# Fitting a helical minibinder to the ATP synthase epsilon subunit

A binder gains from covering exposed nonpolar side chains, but pays for any polar group it buries without a partner. This site on ATP synthase F1 subunit epsilon, from Candidatus Trichorickettsia mobilis, posed both problems: hydrophobic strand residues lay among amides, hydroxyls and acidic loops. All structures and binding outcomes here were predicted from models of the complex, not measured.

Target sequence: MDKKATILVNIVTPTSLLVSCQASMVIIPGEEGEFGVLPRHMLLISNLSAGIVKITKNGDILRYFVDGGIAQVTETAVNILTEFSVNLAVEQKNIIIEKINNYKAELEKANDQLYMDLICSNIARYEAMLRYIRQ

Starting binder, 77 residues: EEEEEEEEEREAAQLKKIGKTMGRVLADLLEKVLEALENEDDEEKLEEYEKVLEFLESFIKTFIAQVEKLKAKLKKQ

Predicted starting complex, target first:
Amino acid sequence: MDKKATILVNIVTPTSLLVSCQASMVIIPGEEGEFGVLPRHMLLISNLSAGIVKITKNGDILRYFVDGGIAQVTETAVNILTEFSVNLAVEQKNIIIEKINNYKAELEKANDQLYMDLICSNIARYEAMLRYIRQ
Amino acid sequence: EEEEEEEEEREAAQLKKIGKTMGRVLADLLEKVLEALENEDDEEKLEEYEKVLEFLESFIKTFIAQVEKLKAKLKKQ
Repeated sequence: MDKKATILVNIVTPTSLLVSCQASMVIIPGEEGEFGVLPRHMLLISNLSAGIVKITKNGDILRYFVDGGIAQVTETAVNILTEFSVNLAVEQKNIIIEKINNYKAELEKANDQLYMDLICSNIARYEAMLRYIRQ
Repeated sequence: EEEEEEEEEREAAQLKKIGKTMGRVLADLLEKVLEALENEDDEEKLEEYEKVLEFLESFIKTFIAQVEKLKAKLKKQ
């Protein structure tokens, strides 16, 4: 390594720029498996699976859950576009479990198929998050 | 040669999924922008939505570049 190089990491949802920071490395949950991005990568766009974006910053590893999406890699930046992302450092298991149970109870009351489908998607999303928090 | 054609088909399928994801995100953003404009009193939300639009523009430019690369591969002589 001939010098300290960083890449700008952005995680973007439809309503917010959730993350914007300089990182030495980013690990991304691609559809074909996790892959790492280092500075000066060529232009690339890739699909993401549900998983953890790991951002190495100043010796720390920041962990963000993303529920699918796309990653755009440029020479200077990694931009992640996703419909749902949360910082795992501020999520608590018991709160997530409570949300799942509330969704399951709501599902039992639901009469509308589109609403039932939405509830099931949220349950799956939070159950996926639990798998990554326990690890 | 046959392997190259199968890889190009996989690339096209991946680009199709990317396009659908960008479309869903843009639709969601548009809904939020219209709601915010009706309330007109949350300037921080509107500024944040403008930043999201800038990122979407960048994603679209990268997407178009990847489509052009695939088109060039398919036009071999």

The binder's first helix ran from target Glu31 and Asn47, across Ile70 and Leu81, to Pro14 and Glu83. Its second covered target Val12, Ser16, Ile45 and Gln72. Each variant swapped binder residues in the best design so far, called the reference.

## Leu29→Asn/Glu48→Tyr/Phe59→Tyr

Binder Leu29 grazed target Pro14, Glu48 met target Ser16 and hydrogen-bonded to the Leu17 backbone, and Phe59 covered a target patch including Ile70, Gln72 and Leu81. Computed binding went down sharply. No reliable complex emerged, so the cause could not be traced.

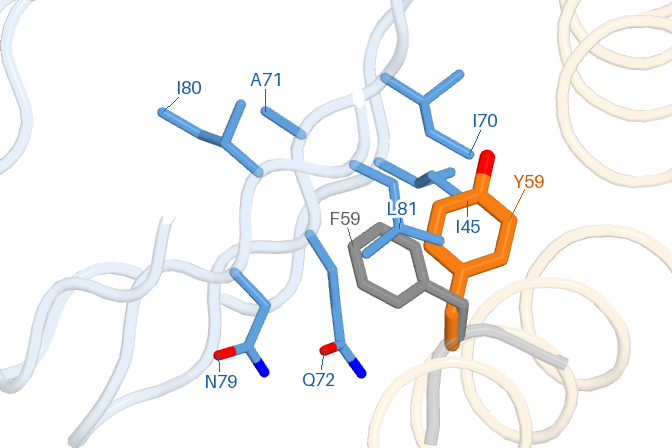
Phe59→Tyr near target Ile70, Gln72 and Leu81, with the old side chain gray, the new one orange and target residues blue. Throughout, dashed lines are the polar contacts of just the one model drawn; the description keeps to bonds found in a majority of the models.

## Ile18→Met/Val52→Ile

Binder Ile18 lay against target Ile45, Ser46, Asn47 and Ile70, and Val52 against target Val12, Pro14 and Ser16. The variant came out ahead in the prediction and became the reference. Met18 kept the same partners, while Ile52 traded Pro14 for Thr15. Flexible methionine or the larger isoleucine may have fitted more snugly.

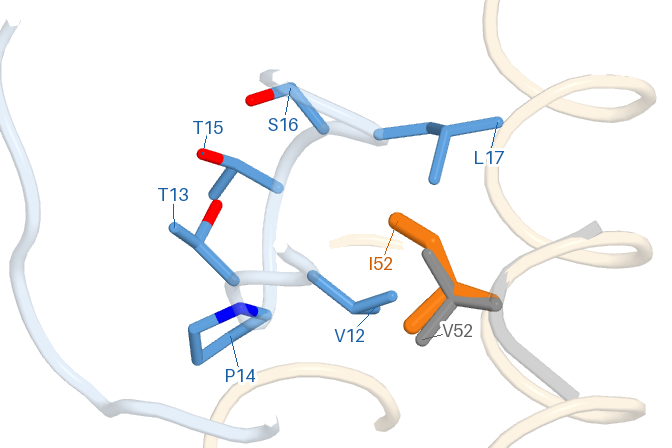
Val52→Ile beside target Val12, Pro14, Thr15 and Ser16.

## Gln14→Arg/Met18→Ile/Glu57→Pro

Binder Gln14 made a backbone hydrogen bond with target Asn47, which Met18 also touched; Glu57 had no lasting partner. These swaps were expected to hurt badly. Arg14 bonded to the target's Ile45 backbone instead, and Ile18 lacked the Asn47 contact. Proline, having no amide hydrogen, may also have disrupted the second helix.

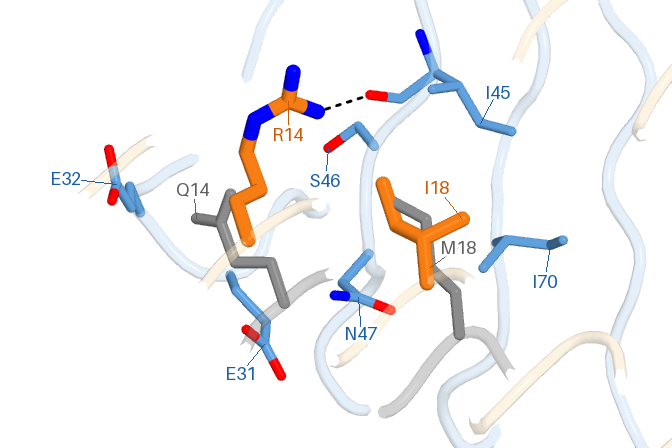
Met18→Ile and Gln14→Arg near target Ile45, Ser46 and Asn47.

## Met18→Ser/Met22→Leu/Gln66→Trp

Binder Met18 and Met22 shared target Ile70, and Gln66 rested on target Ile45. The variant fell far behind in the prediction, with no dependable binding position. Serine may have left nonpolar surface uncovered, or tryptophan may have crowded it.

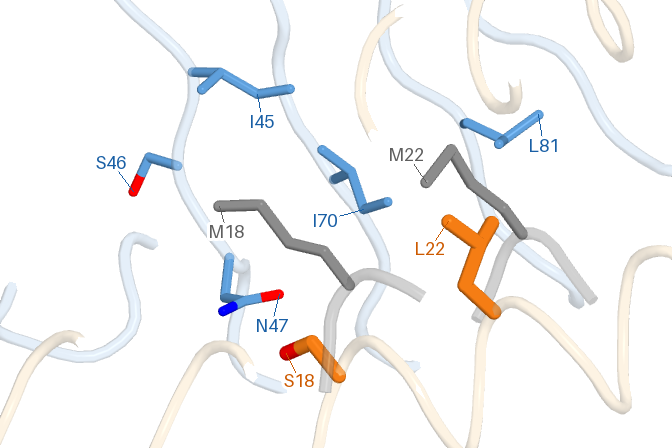
Met18→Ser and Met22→Leu near target Ile45 and Ile70, with the variant laid onto the earlier pose.

## Glu48→Asp/Leu56→Ala/Ser58→Thr

Binder Glu48 bonded to the target's Leu17 backbone, Leu56 touched target Leu81, and Ser58 hydrogen-bonded to target Gln72. Computed binding dropped steeply. Asp48 and Ala56, probably too short, held no steady contacts, and Thr58 only brushed Gln72.

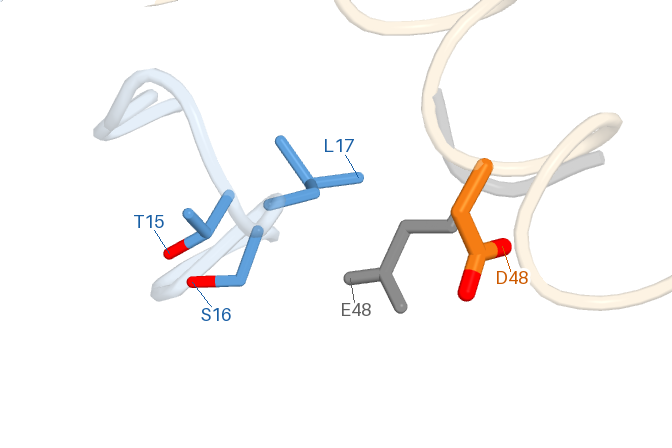
Glu48→Asp beside target Thr15, Ser16 and Leu17.

## Leu29→Asn/Phe59→Val/Gln77→Leu

Binder Leu29 skimmed target Pro14, Phe59 spanned the target from Ile70 to Leu81, and terminal Gln77 had no regular contact. Together the swaps were expected to hurt greatly. The complex could not be placed with confidence, as in the earlier Asn29 variant, making that polar swap a suspect.

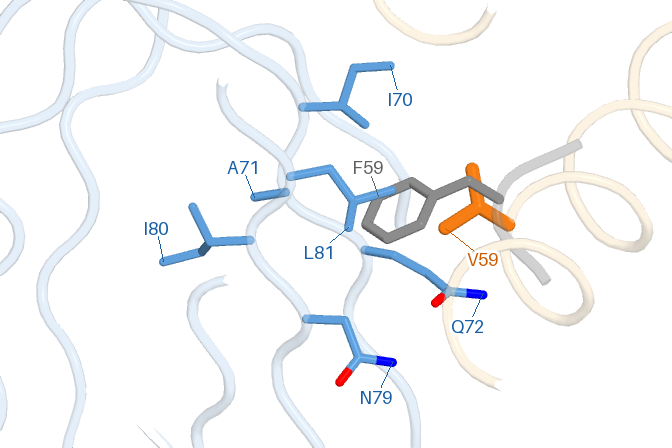
Phe59→Val near target Ile70, Gln72 and Leu81.

## Val25→Phe

Binder Val25 touched target Pro14 and Leu81. With this single swap, computed binding went up, and the variant became the reference. Phe25 kept those partners, reached target Val12, Thr13 and Thr82, and made a backbone hydrogen bond with Glu83. The ring apparently filled space that valine had left open, outweighing the loss of binder Arg24's salt bridge to target Glu83.

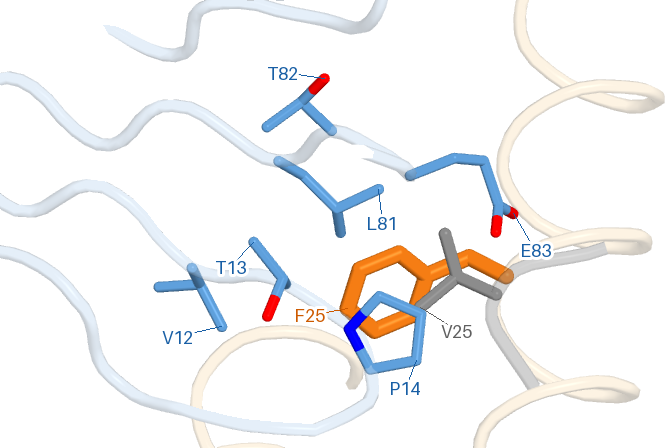
Val25→Phe among target Val12, Thr13, Pro14, Leu81 and Thr82.

## Phe25→Ile/Phe59→Leu

Binder Phe25 and Phe59 both touched target Leu81, the first extending to Pro14 and the second to Asn79. This pair came out far behind in the prediction. Ile25 retained only Leu81, while Leu59 gained target Ile45 but lost Asn79 and Ile80. Giving up the broad coverage at position 25 was a likely cost.

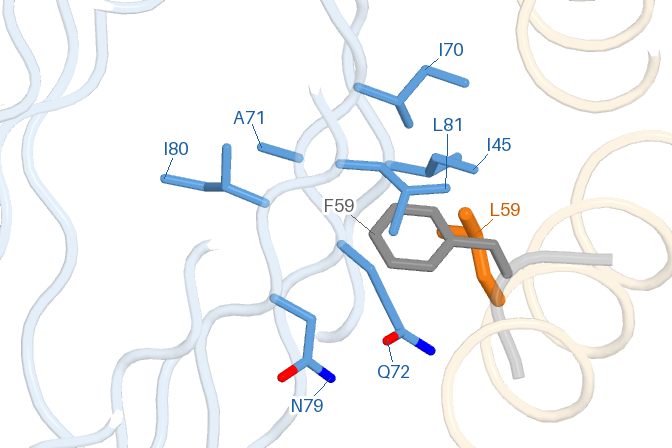
Phe59→Leu near target Ile45, Ile70, Asn79 and Leu81.

## Asp28→Lys/Leu56→Ile/Phe59→Val

Binder Asp28 touched target Pro14, close to the like-charged Glu83. Leu56 just reached target Leu81, which Phe59 also covered. Computed binding went down by a wide margin. Lys28 formed a salt bridge with Glu83 but left Pro14, Ile56 changed little, and Val59 touched only target Gln72 and Leu81. Binder Gln14 and Lys17 lost target Asn47, suggesting a less well seated first helix.

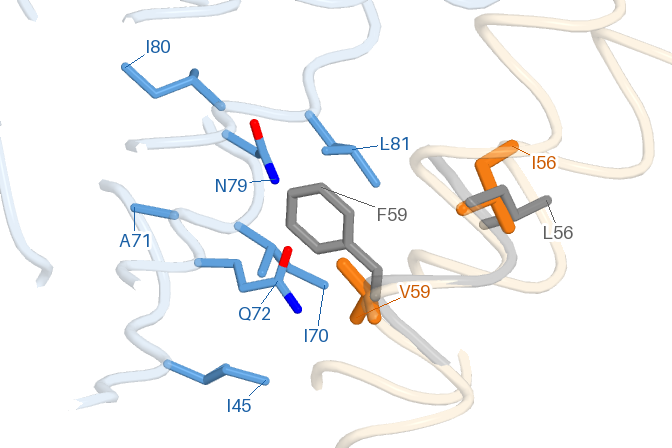
Phe59→Val and Leu56→Ile near target Ile70, Gln72 and Leu81.

## Met18→Glu/Lys32→Trp

Binder Met18 lay between target Ile45 and Ile70, and Lys32 leaned on target Thr15. The prediction put this variant far behind and gave no trustworthy complex. Burying a carboxylate against isoleucines was a plausible penalty, although tryptophan could have contributed.

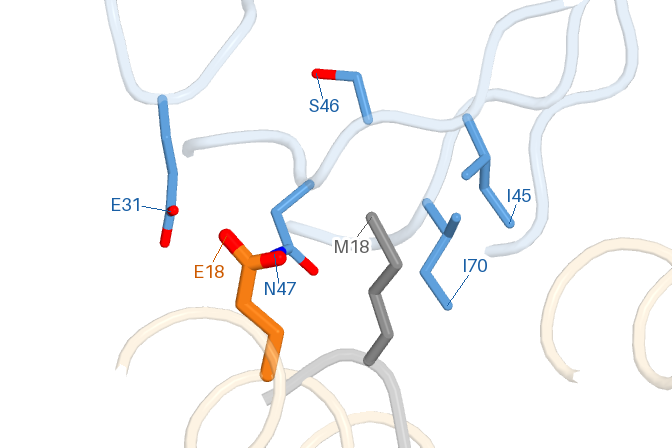
Met18→Glu near target Ile45, Asn47 and Ile70, with the variant laid onto the earlier pose.

## Phe25→Asn/Ile52→Trp/Thr62→Ile

Binder Phe25 and Ile52 shared target Val12, while Thr62 touched target Ile45 and hydrogen-bonded to Gln72. The combination was expected to hurt severely, and its placement was uncertain. Each swap carried a risk: lost nonpolar cover, excess bulk or a missing hydroxyl.

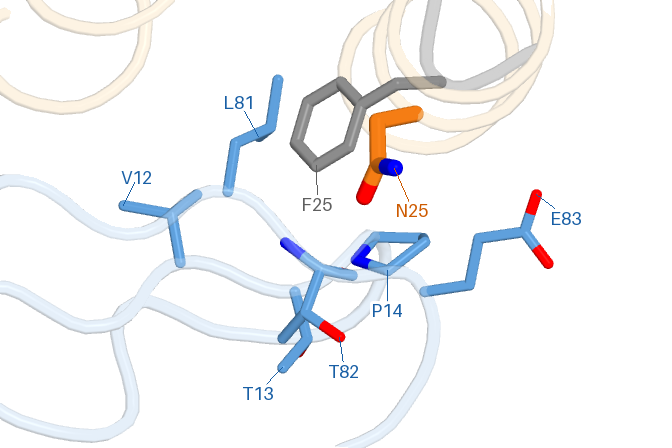
Phe25→Asn near target Val12, Pro14 and Leu81.

## Thr21→Asn/Arg24→Phe/Ile52→Thr

Binder Thr21 met target Gly69 and Ile70, Arg24 lay against target Glu83, and Ile52 touched target Val12, Thr15 and Ser16. Computed binding fell a long way. Asn21 lost Gly69, Phe24 scarcely reached Glu83, and Thr52 touched just Val12 and Pro14. Looser packing and the loss of a positive charge beside an acid may both have mattered.

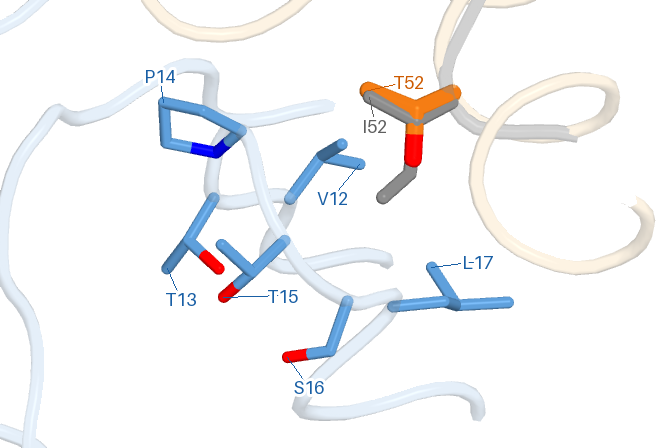
Ile52→Thr beside target Val12, Pro14, Thr15 and Ser16.

## Leu29→Phe

Binder Leu29 rested on target Pro14. This swap alone was expected to hurt a great deal. Phe29 reached target Val12, Thr13, Pro14 and Leu81, the surface binder Phe25 had occupied. Farther along, binder Gln14 lost its hydrogen bonds to target Glu32 and Asn47, and Lys17 lost its packing against target Glu31. The extra ring probably displaced the helix, gaining locally at the expense of distant contacts.

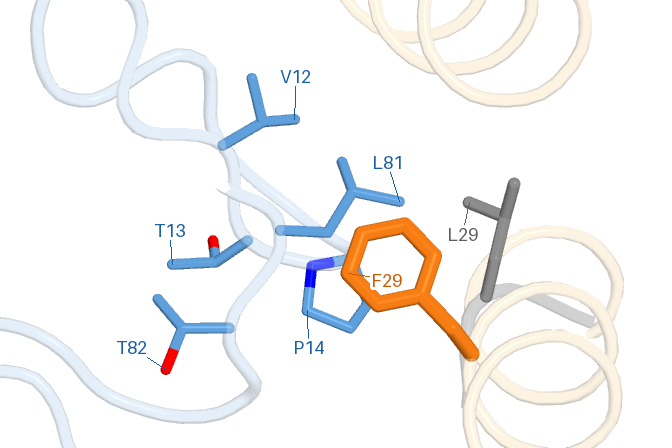
Leu29→Phe near target Val12, Pro14 and Leu81, with the old binder laid onto the new pose.

## Tyr49→Glu/Ile52→Thr

Binder Tyr49 and Ile52 both contacted target Thr15. Computed binding went down heavily, and no convincing complex formed. Both Thr52 variants had fared poorly, hinting that this position preferred a nonpolar side chain, though neither isolated the swap.

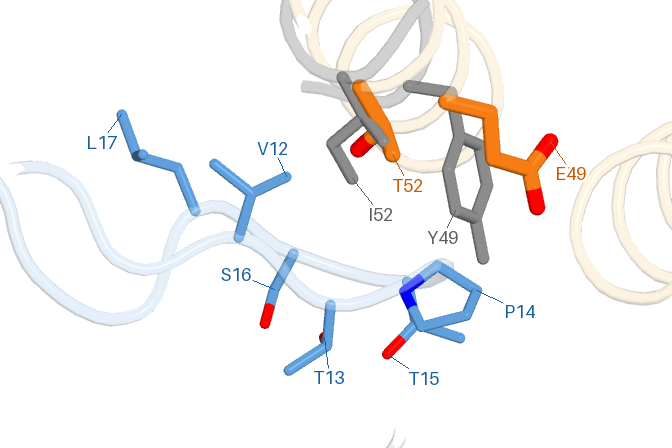
Ile52→Thr and Tyr49→Glu near target Val12, Thr15 and Ser16.

## Lys17→Arg/Leu29→Phe/Phe55→Ile

Binder Lys17 formed a salt bridge with target Glu31, Leu29 touched target Pro14, and Phe55 covered target Asn10, Val12, Leu17 and Asn79. The variant came out behind in the prediction. The binder shifted, Arg17 lacked the salt bridge, and Ile55 lost target Leu17. Phe29 again spread toward target Leu81, perhaps driving the shift. The contacts did not explain why the setback was smaller than with Phe29 alone.

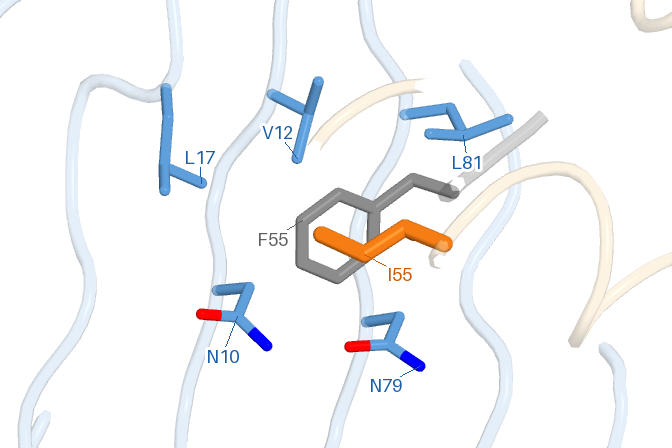
Phe55→Ile near target Asn10, Val12, Leu17 and Asn79.

## Met22→Leu/Asp28→Arg/Phe59→Val

Binder Met22 touched target Ile70, Asp28 sat on target Pro14 near Glu83, and Phe59 covered the target patch around Gln72 and Leu81. These swaps were expected to help, and the variant became the reference. Leu22 kept Ile70, while Val59 held only Gln72 and Leu81. Arg28 formed a salt bridge with Glu83 and, unlike the earlier lysine, stayed on Pro14. Binder Arg24 regained its bridge to target Glu83, though Phe25 lost its hydrogen bond there.

Replacing repulsion with attraction was a plausible gain, but no swap was isolated. Leu22 and Val59 had both appeared in losing variants, so their effects had to be judged in context.

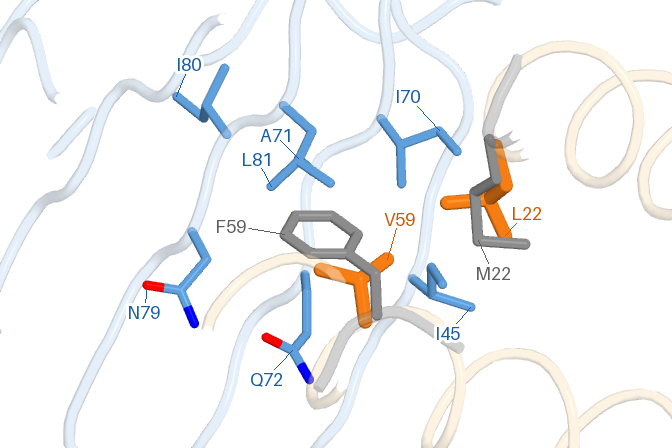
Phe59→Val and Met22→Leu near target Ile70, Gln72 and Leu81.

## The best design and what the target favored

The last reference was the best overall, far ahead of the start in predicted binding and with a confidently modelled interface. It carried Ile18→Met/Met22→Leu/Val25→Phe/Asp28→Arg/Val52→Ile/Phe59→Val.

Final binder: EEEEEEEEEREAAQLKKMGKTLGRFLARLLEKVLEALENEDDEEKLEEYEKILEFLESVIKTFIAQVEKLKAKLKKQ

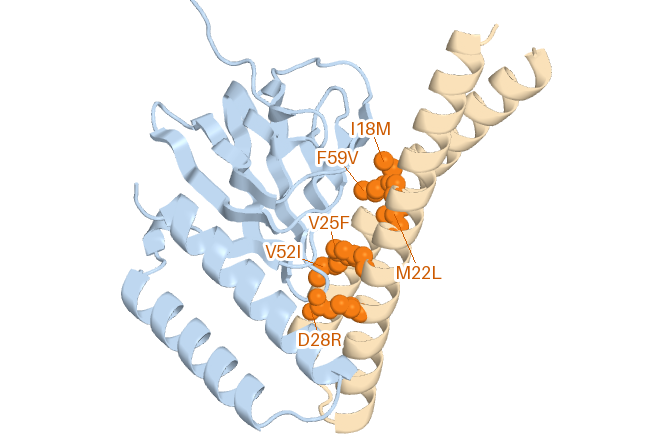
The final complex, with the target pale blue, the binder pale orange and side chains changed from the start as orange spheres.

The predictions favored a nonpolar center. The clearest evidence was for an aromatic ring at binder position 25, over target Val12, Pro14 and Leu81, with leucine rather than another ring at 29. The best design also set Met18 and Leu22 against target Ile70, and Ile52 and Phe55 against target Val12. Position 59 could accommodate valine in the right company.

Around that center, the predictions favored matched polar groups: binder Arg24 and Arg28 with target Glu83, Lys17 with target Glu31, Gln14 with target Asn47, Glu48 with the target's Leu17 backbone, and Ser58 and Thr62 with target Gln72.

They argued against phenylalanine at binder position 29 alongside Phe25. More tentatively, since these swaps came in groups, they disfavored polar replacements at 18, 25, 29 and 52, shorter side chains at 48 and 56, and proline within the second helix.